# A helical minibinder against a Bacillaceae thioredoxin-like protein

A tryptophan, set in a loop just ahead of a cysteine, was the landmark of this site on a thioredoxin-like protein from Bacillaceae. The site also held a tyrosine, a phenylalanine and many arginines and lysines. The binder was a helical miniprotein of 69 residues.

Target sequence: MNLNQWFDKGMDYETYVASMTVKQDELLHIYKKLAFTKDDLLNFESLRPKNLRCIVLSADWCGDAALCVPIFQRIAEESNITLHFLLRDDNLELMDQYLTNGTSRSIPKFIFINEAGHETMVWGPRSPQWEEEITRERSALPDKSAPNYDAMSKEMYARFKTKRTSDPFVWKDVINDFKRLL

Starting binder sequence: ETLASLVAQIKAAAATATVREQRRFYEELRERYGPDNPELLRLLDHLDDEAEFFGDEQEAERRRRRARQ

A model of the two together, with the target as the first chain:
Amino acid sequence: MNLNQWFDKGMDYETYVASMTVKQDELLHIYKKLAFTKDDLLNFESLRPKNLRCIVLSADWCGDAALCVPIFQRIAEESNITLHFLLRDDNLELMDQYLTNGTSRSIPKFIFINEAGHETMVWGPRSPQWEEEITRERSALPDKSAPNYDAMSKEMYARFKTKRTSDPFVWKDVINDFKRLL
Amino acid sequence: ETLASLVAQIKAAAATATVREQRRFYEELRERYGPDNPELLRLLDHLDDEAEFFGDEQEAERRRRRARQ
């Protein structure tokens, strides 16, 4: 498959952000507030000579995309990586080649490619500690028929949204997982 | 349209529609009925949360069920 054609079809970051109808303020908030350590910056600098490109399958309604896109964009700016964005629902031919666990059209999906257009790394949709926390909290909910399910699930989603937008440890988990794959 | 009727339609859509289809339907309901129905808006926000965090897994499960038929 020629991944160069998919990269060329994609929007740049500014165009993707401008196209968002929901969660744009959340994405921009994370972009603005993210801080890198000196060790982070040293790791990212080492990537600059590779001139990497990345295809991102995304959608604005996706909370994991609102978390990860701004982090990966900030990383890309330090690493000389160019991100191009494709809306998942308009590009299912590509999405179905990058299924999560062989079944789910999960986003965001970051597909890194070399100059020849060959895949070198795939990341997404979630970092491991964030995934574990979401899974743990979901499994702690009562049965859907229980009288307290609605209240508890609403509180759970509120906690997820709060942590996603304001908890630096959630953001650091994304950064650290990217660095692990370097 | 009564609130009870809208809730029934929402439940039917949640059982069969993709995340993309659900979002489009929920936006139509917000525009058409939302100004007069704050309870509807709260319900739709909750359903958007479920789809936001777990909708792709639900779509995959529906695809597996259809393939077994």

All structures were predicted by computer, and each effect was calculated from the modelled interface rather than measured.

At the start, Val19 and Arg23 on the binder's second helix rested against that tryptophan, Trp61, while the third helix supplied most other contacts. Each round made replacements in the parent, the best design up to that point.

## The third helix and the tryptophan loop

Round 1 changed binder Glu52 to Lys and Asp56 to Asn, and predicted binding was greatly reduced. Glu52 had formed salt bridges with target Lys23 and Arg164, and Asp56 with target Arg88. The variant could not be placed reliably. Losing both acids and adding a positive charge probably suited this basic surface badly, although the replacements were not tested separately.

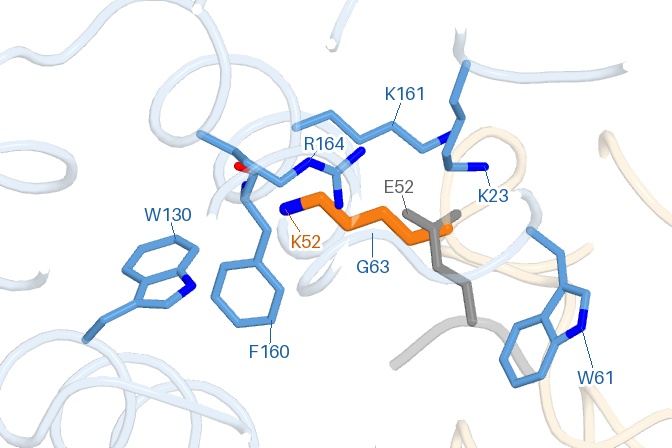
Binder Glu52 to Lys, laid onto the parent's pose near target Lys23, Gly63 and Arg164, with the old side chain gray, the new one orange and target residues blue. Throughout, dashed lines are the polar contacts of just the one model drawn; a bond that most other predictions lack is treated as absent in the text.

In round 2, binder Val19 to Ile gave a poorer predicted binder. Valine had leaned on target Trp61, whereas isoleucine found no lasting partner. The binder shifted, so that its Lys11 paired with target Asp150 and its Asp56 left target Arg105 and Ser106. The extra methyl group may have fitted awkwardly beside the indole ring.

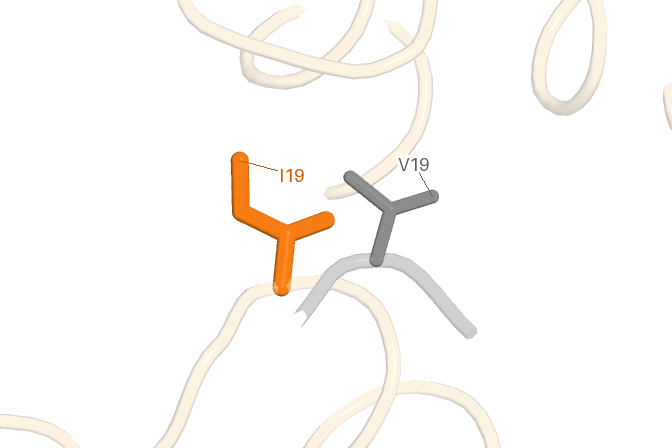
Binder Val19 to Ile, with the parent laid onto the new pose and no target residue near enough to draw.

Round 3 combined binder Arg23 to Val with Phe54 to Gln, a pair predicted to be severely damaging. Arg23 had lain against target Trp61, and Phe54 among target Ile134, Arg138 and Tyr157. No dependable complex emerged. Either shortening the arginine or exchanging the ring for a polar amide could have removed important packing.

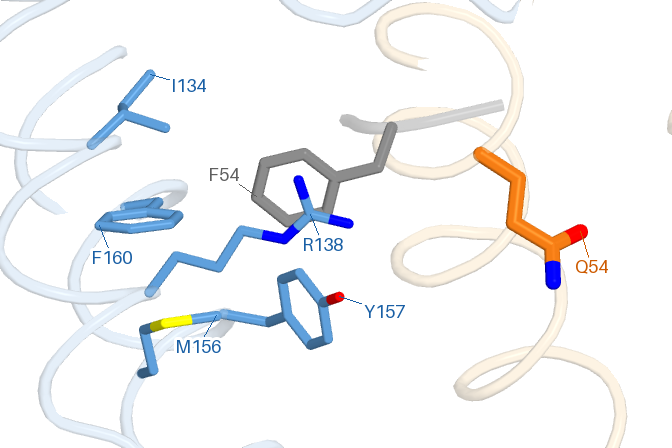
Binder Phe54 to Gln, overlaid on the parent's pose beside target Ile134, Arg138 and Tyr157.

Binder Phe53 to Thr, in round 4, was predicted to diminish binding sharply. The ring had nestled against target Tyr157, Phe160 and Lys161, while the residue's backbone hydrogen-bonded to target Arg126. The variant's position was uncertain, but a small, polar threonine presumably could not fill the same space. The starting design remained the parent.

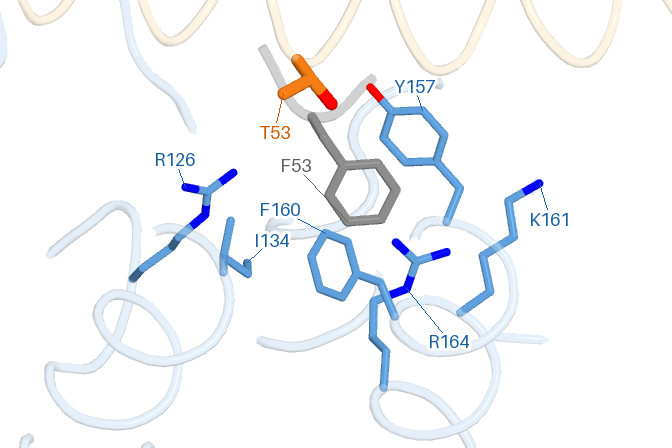
Binder Phe53 to Thr, overlaid on the parent's pose among target Arg126, Tyr157, Phe160 and Lys161.

## Around target Tyr157 and Arg138

Round 5 changed binder Asp49 to Leu, and predicted binding was improved. Aspartate had touched target Tyr157 and formed a salt bridge with Lys161. Leucine gave up the bridge but stayed against the tyrosine, and a backbone hydrogen bond appeared between binder Glu52 and target Gly63. Leucine probably made a better neighbour for the ring, being cheaper to strip of water and well suited to a helix. This variant became the parent.

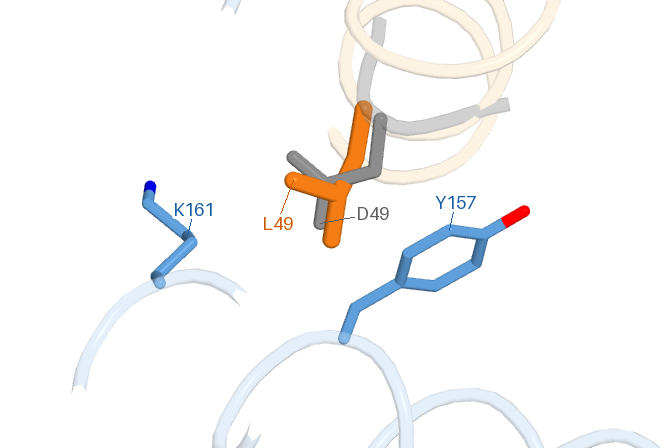
Binder Asp49 to Leu beside target Tyr157 and Lys161.

Binder Leu49 to Met and Glu50 to Val, made together in round 6, yielded a much poorer predicted binder. Both parent residues had bordered target Tyr157, and the variant lacked a trustworthy binding arrangement. Methionine's flexibility or valine's weak preference for helices might have been responsible.

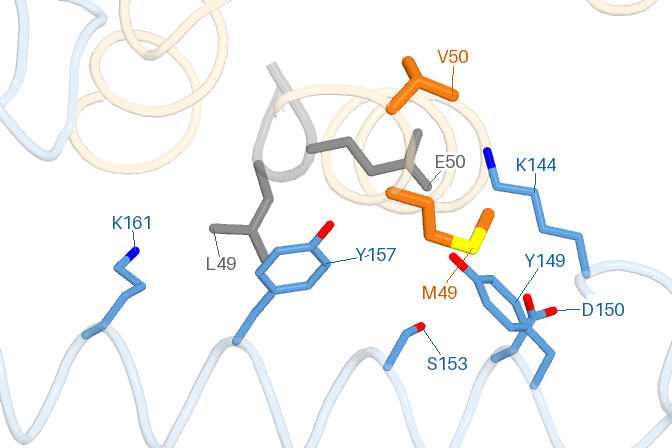
Binder Leu49 to Met and Glu50 to Val, set on the parent's pose near target Lys144, Tyr157 and Lys161.

With binder Glu61 to Arg in round 7, predicted binding was essentially unchanged. The glutamate had made no persistent contact. Arginine approached the like-charged target Arg138, while binder Arg63 gained packing against target Arg105. These effects may have been small or offsetting, and the parent was kept.

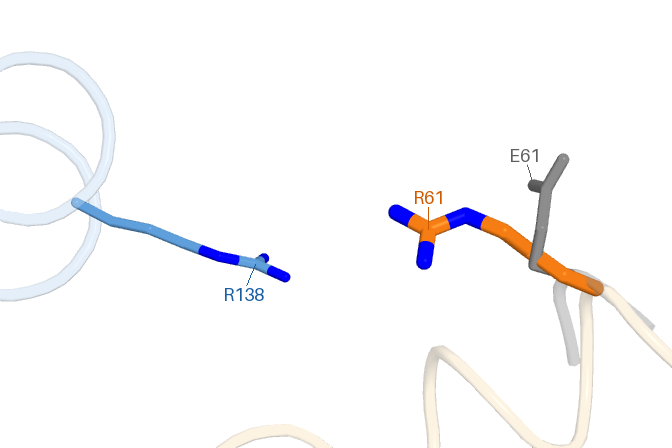
Binder Glu61 to Arg near target Arg138.

## The tryptophan and tyrosine faces

Round 8 tried binder Val19 to Ile again, now alongside Leu49, and predicted binding was reduced by a wide margin. Valine had contacted target Trp61, but this time the binder as a whole could not be positioned with confidence. The result again suggested a close requirement for shape at this position.

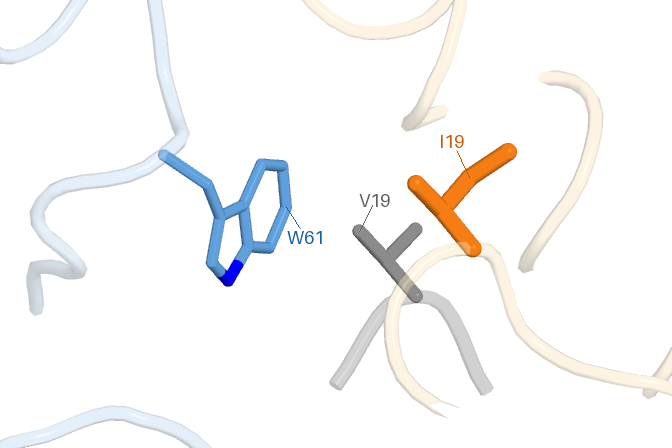
Binder Val19 to Ile, set on the parent's pose beside target Trp61.

In round 9, binder His46 to Asn with Glu57 to Asp was predicted to be highly damaging. His46 had only grazed target Tyr149, Ser153 and Tyr157, whereas Glu57 had formed a salt bridge with target Arg138. The shorter aspartate might have fallen short of that partner, but with two replacements and no reliable model, the cause remained open.

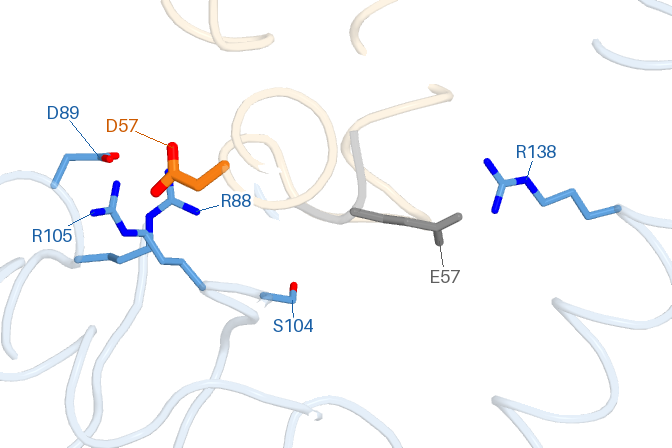
Binder Glu57 to Asp, overlaid on the parent's pose with target Arg88, Arg105 and Arg138.

Round 10 paired binder Val19 to Thr with Leu49 to Met and produced a far poorer predicted binder. Threonine still met target Trp61, and methionine reached target Lys161 as well as Tyr157. Binder Arg63 also settled against target Arg105. However, binder Arg20 and Glu52 lost hydrogen bonds to the target backbone at Asp89 and Gly63, respectively, and binder Phe53 parted from Lys161. The cost may therefore have arisen beyond the replaced residues.

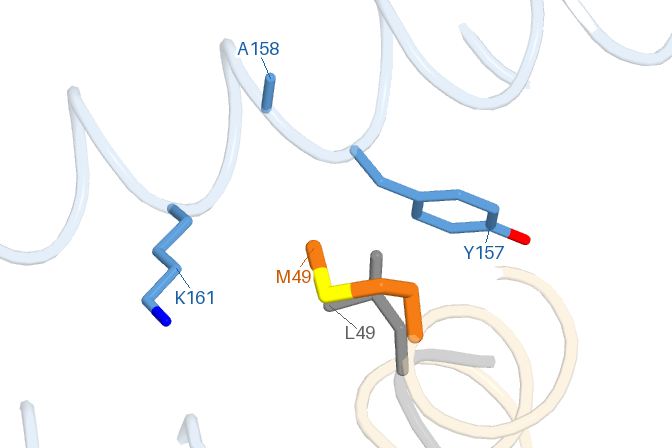
Binder Leu49 to Met beside target Tyr157, Ala158 and Lys161.

Binder Leu49 to Val and Glu57 to Arg, in round 11, were predicted to diminish binding greatly. No credible complex was obtained. Valine offered less reach toward target Tyr157, and arginine put a positive charge where glutamate had paired with target Arg138. Either could have accounted for the loss.

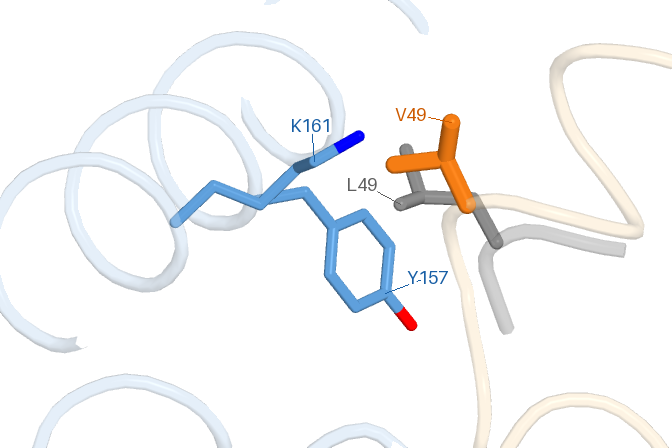
Binder Leu49 to Val, placed on the parent's pose near target Tyr157 and Lys161.

Round 12 changed binder Glu50 to Tyr, and predicted binding was strongly reduced. Glutamate had lain along target Tyr157, while the variant had no well-defined placement. The bulky ring may have crowded this spot, or the acid may have been needed near target Lys144.

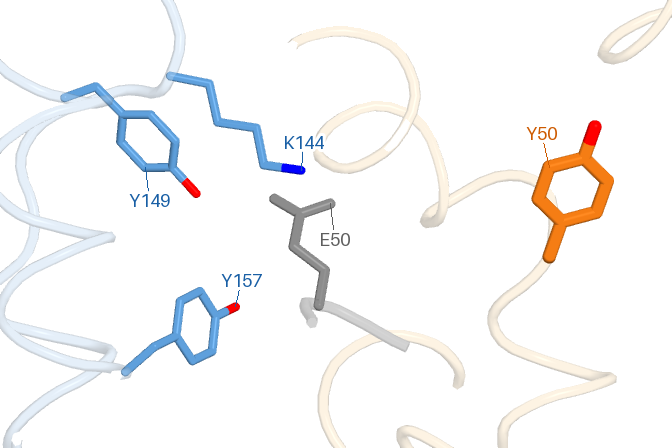
Binder Glu50 to Tyr, placed on the parent's pose near target Lys144, Tyr149 and Tyr157.

In round 13, binder Val19 to Glu with Ala51 to Arg was predicted to be damaging. Both new side chains lay against target Trp61, which the alanine had only brushed. Glu19 paired with target Arg88 but also approached the like-charged Asp89. Further salt bridges formed elsewhere, yet binder Arg20 lost its hold on Asp89, and binder Asp56 lost a hydrogen bond to the backbone of target Ile107. The added ion pairs apparently did not compensate, and the round 5 design remained the parent.

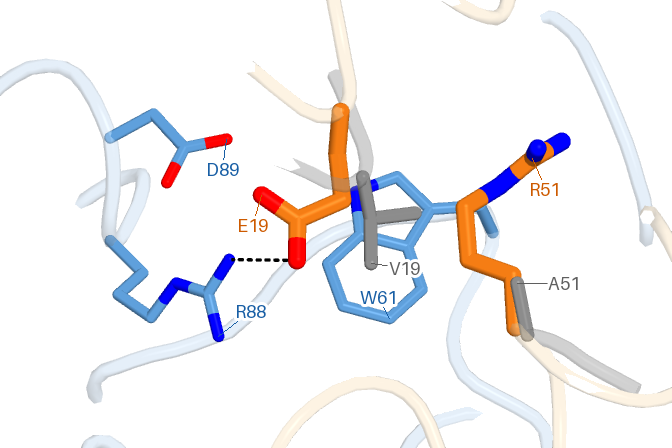
Binder Val19 to Glu and Ala51 to Arg with target Trp61, Arg88 and Asp89.

## The target's Arg105 loop and helical rim

Round 14 changed binder Asp56 to Gly and Arg62 to Asn, which together were predicted to boost binding. Asp56 had pressed against target Arg105 and Ser106 and hydrogen-bonded to the Ile107 backbone, whereas glycine merely skimmed that loop. Binder position 62 had no consistent contact before or after. The contacts did not explain the gain, and neither replacement was tested alone. Both passed into the new parent.

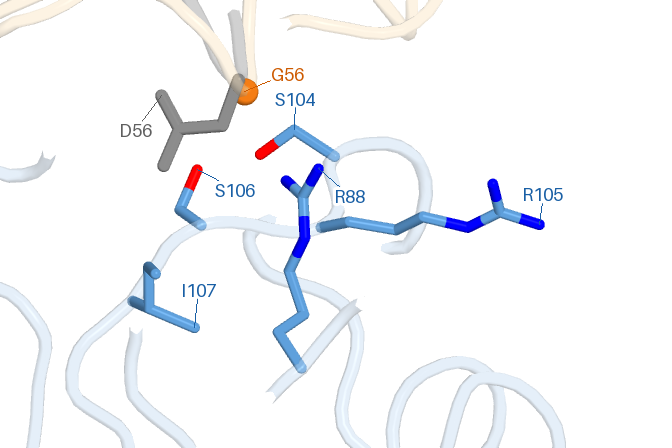
Binder Asp56 to Gly beside target Arg88 and the stretch from Ser104 to Ile107.

Binder His46 to Leu, in round 15, was predicted to be tolerated, with no clear gain. Where histidine had touched the target only lightly, leucine packed against target Asp150, Lys154 and Tyr157. Covering this partly charged rim apparently brought little, and the replacement was not retained.

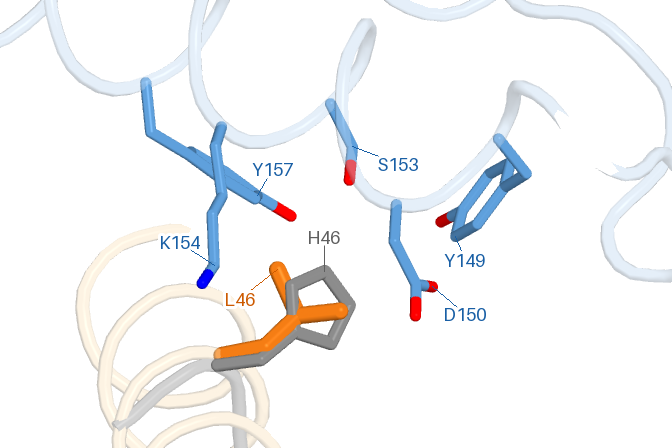
Binder His46 to Leu near target Asp150, Lys154 and Tyr157.

## What the target favored

The best design came from round 14 and carried Asp49 to Leu, Asp56 to Gly and Arg62 to Asn. It was a far better predicted binder than the starting design.

Final binder sequence: ETLASLVAQIKAAAATATVREQRRFYEELRERYGPDNPELLRLLDHLDLEAEFFGGEQEAENRRRRARQ

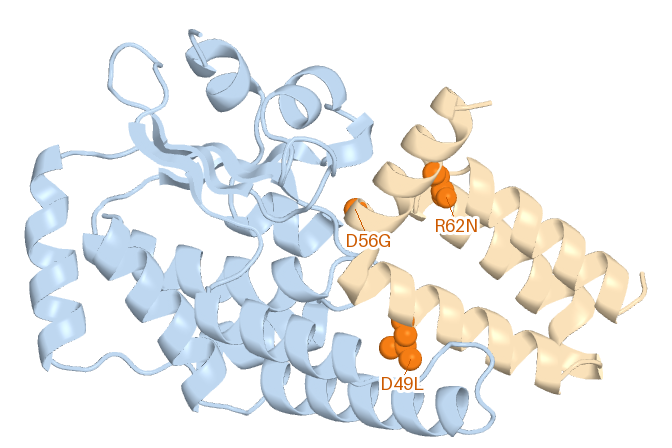
The whole final complex, with the target pale blue, the binder pale orange and side chains that differ from the start as orange spheres.

The predictions favored a nonpolar centre around target Tyr157, made of binder Phe53, Phe54 and Leu49. Single replacements supported phenylalanine over threonine at 53 and leucine over aspartate at 49, while the evidence for Phe54 came from a pair. At target Trp61, they favored the compact binder Val19, accompanied by the long side chain of Arg23.

Around this centre, the preferred model matched charges. Binder Glu50 paired with target Lys144, Glu52 with Lys23 and Arg164, Glu57 with Arg138, Glu59 with Arg88, and Arg20 with Asp90. An acid at binder position 56 was dispensable, at least when glycine there was accompanied by Asn62.

The predictions argued against isoleucine at binder position 19, tyrosine at 50 and threonine at 53. Less directly, paired replacements warned against methionine or valine at 49, polar residues at 19 or 54, a shorter acid at 57, and charge reversal at 52 or 57. Extra contacts alone were no assurance of better predicted binding.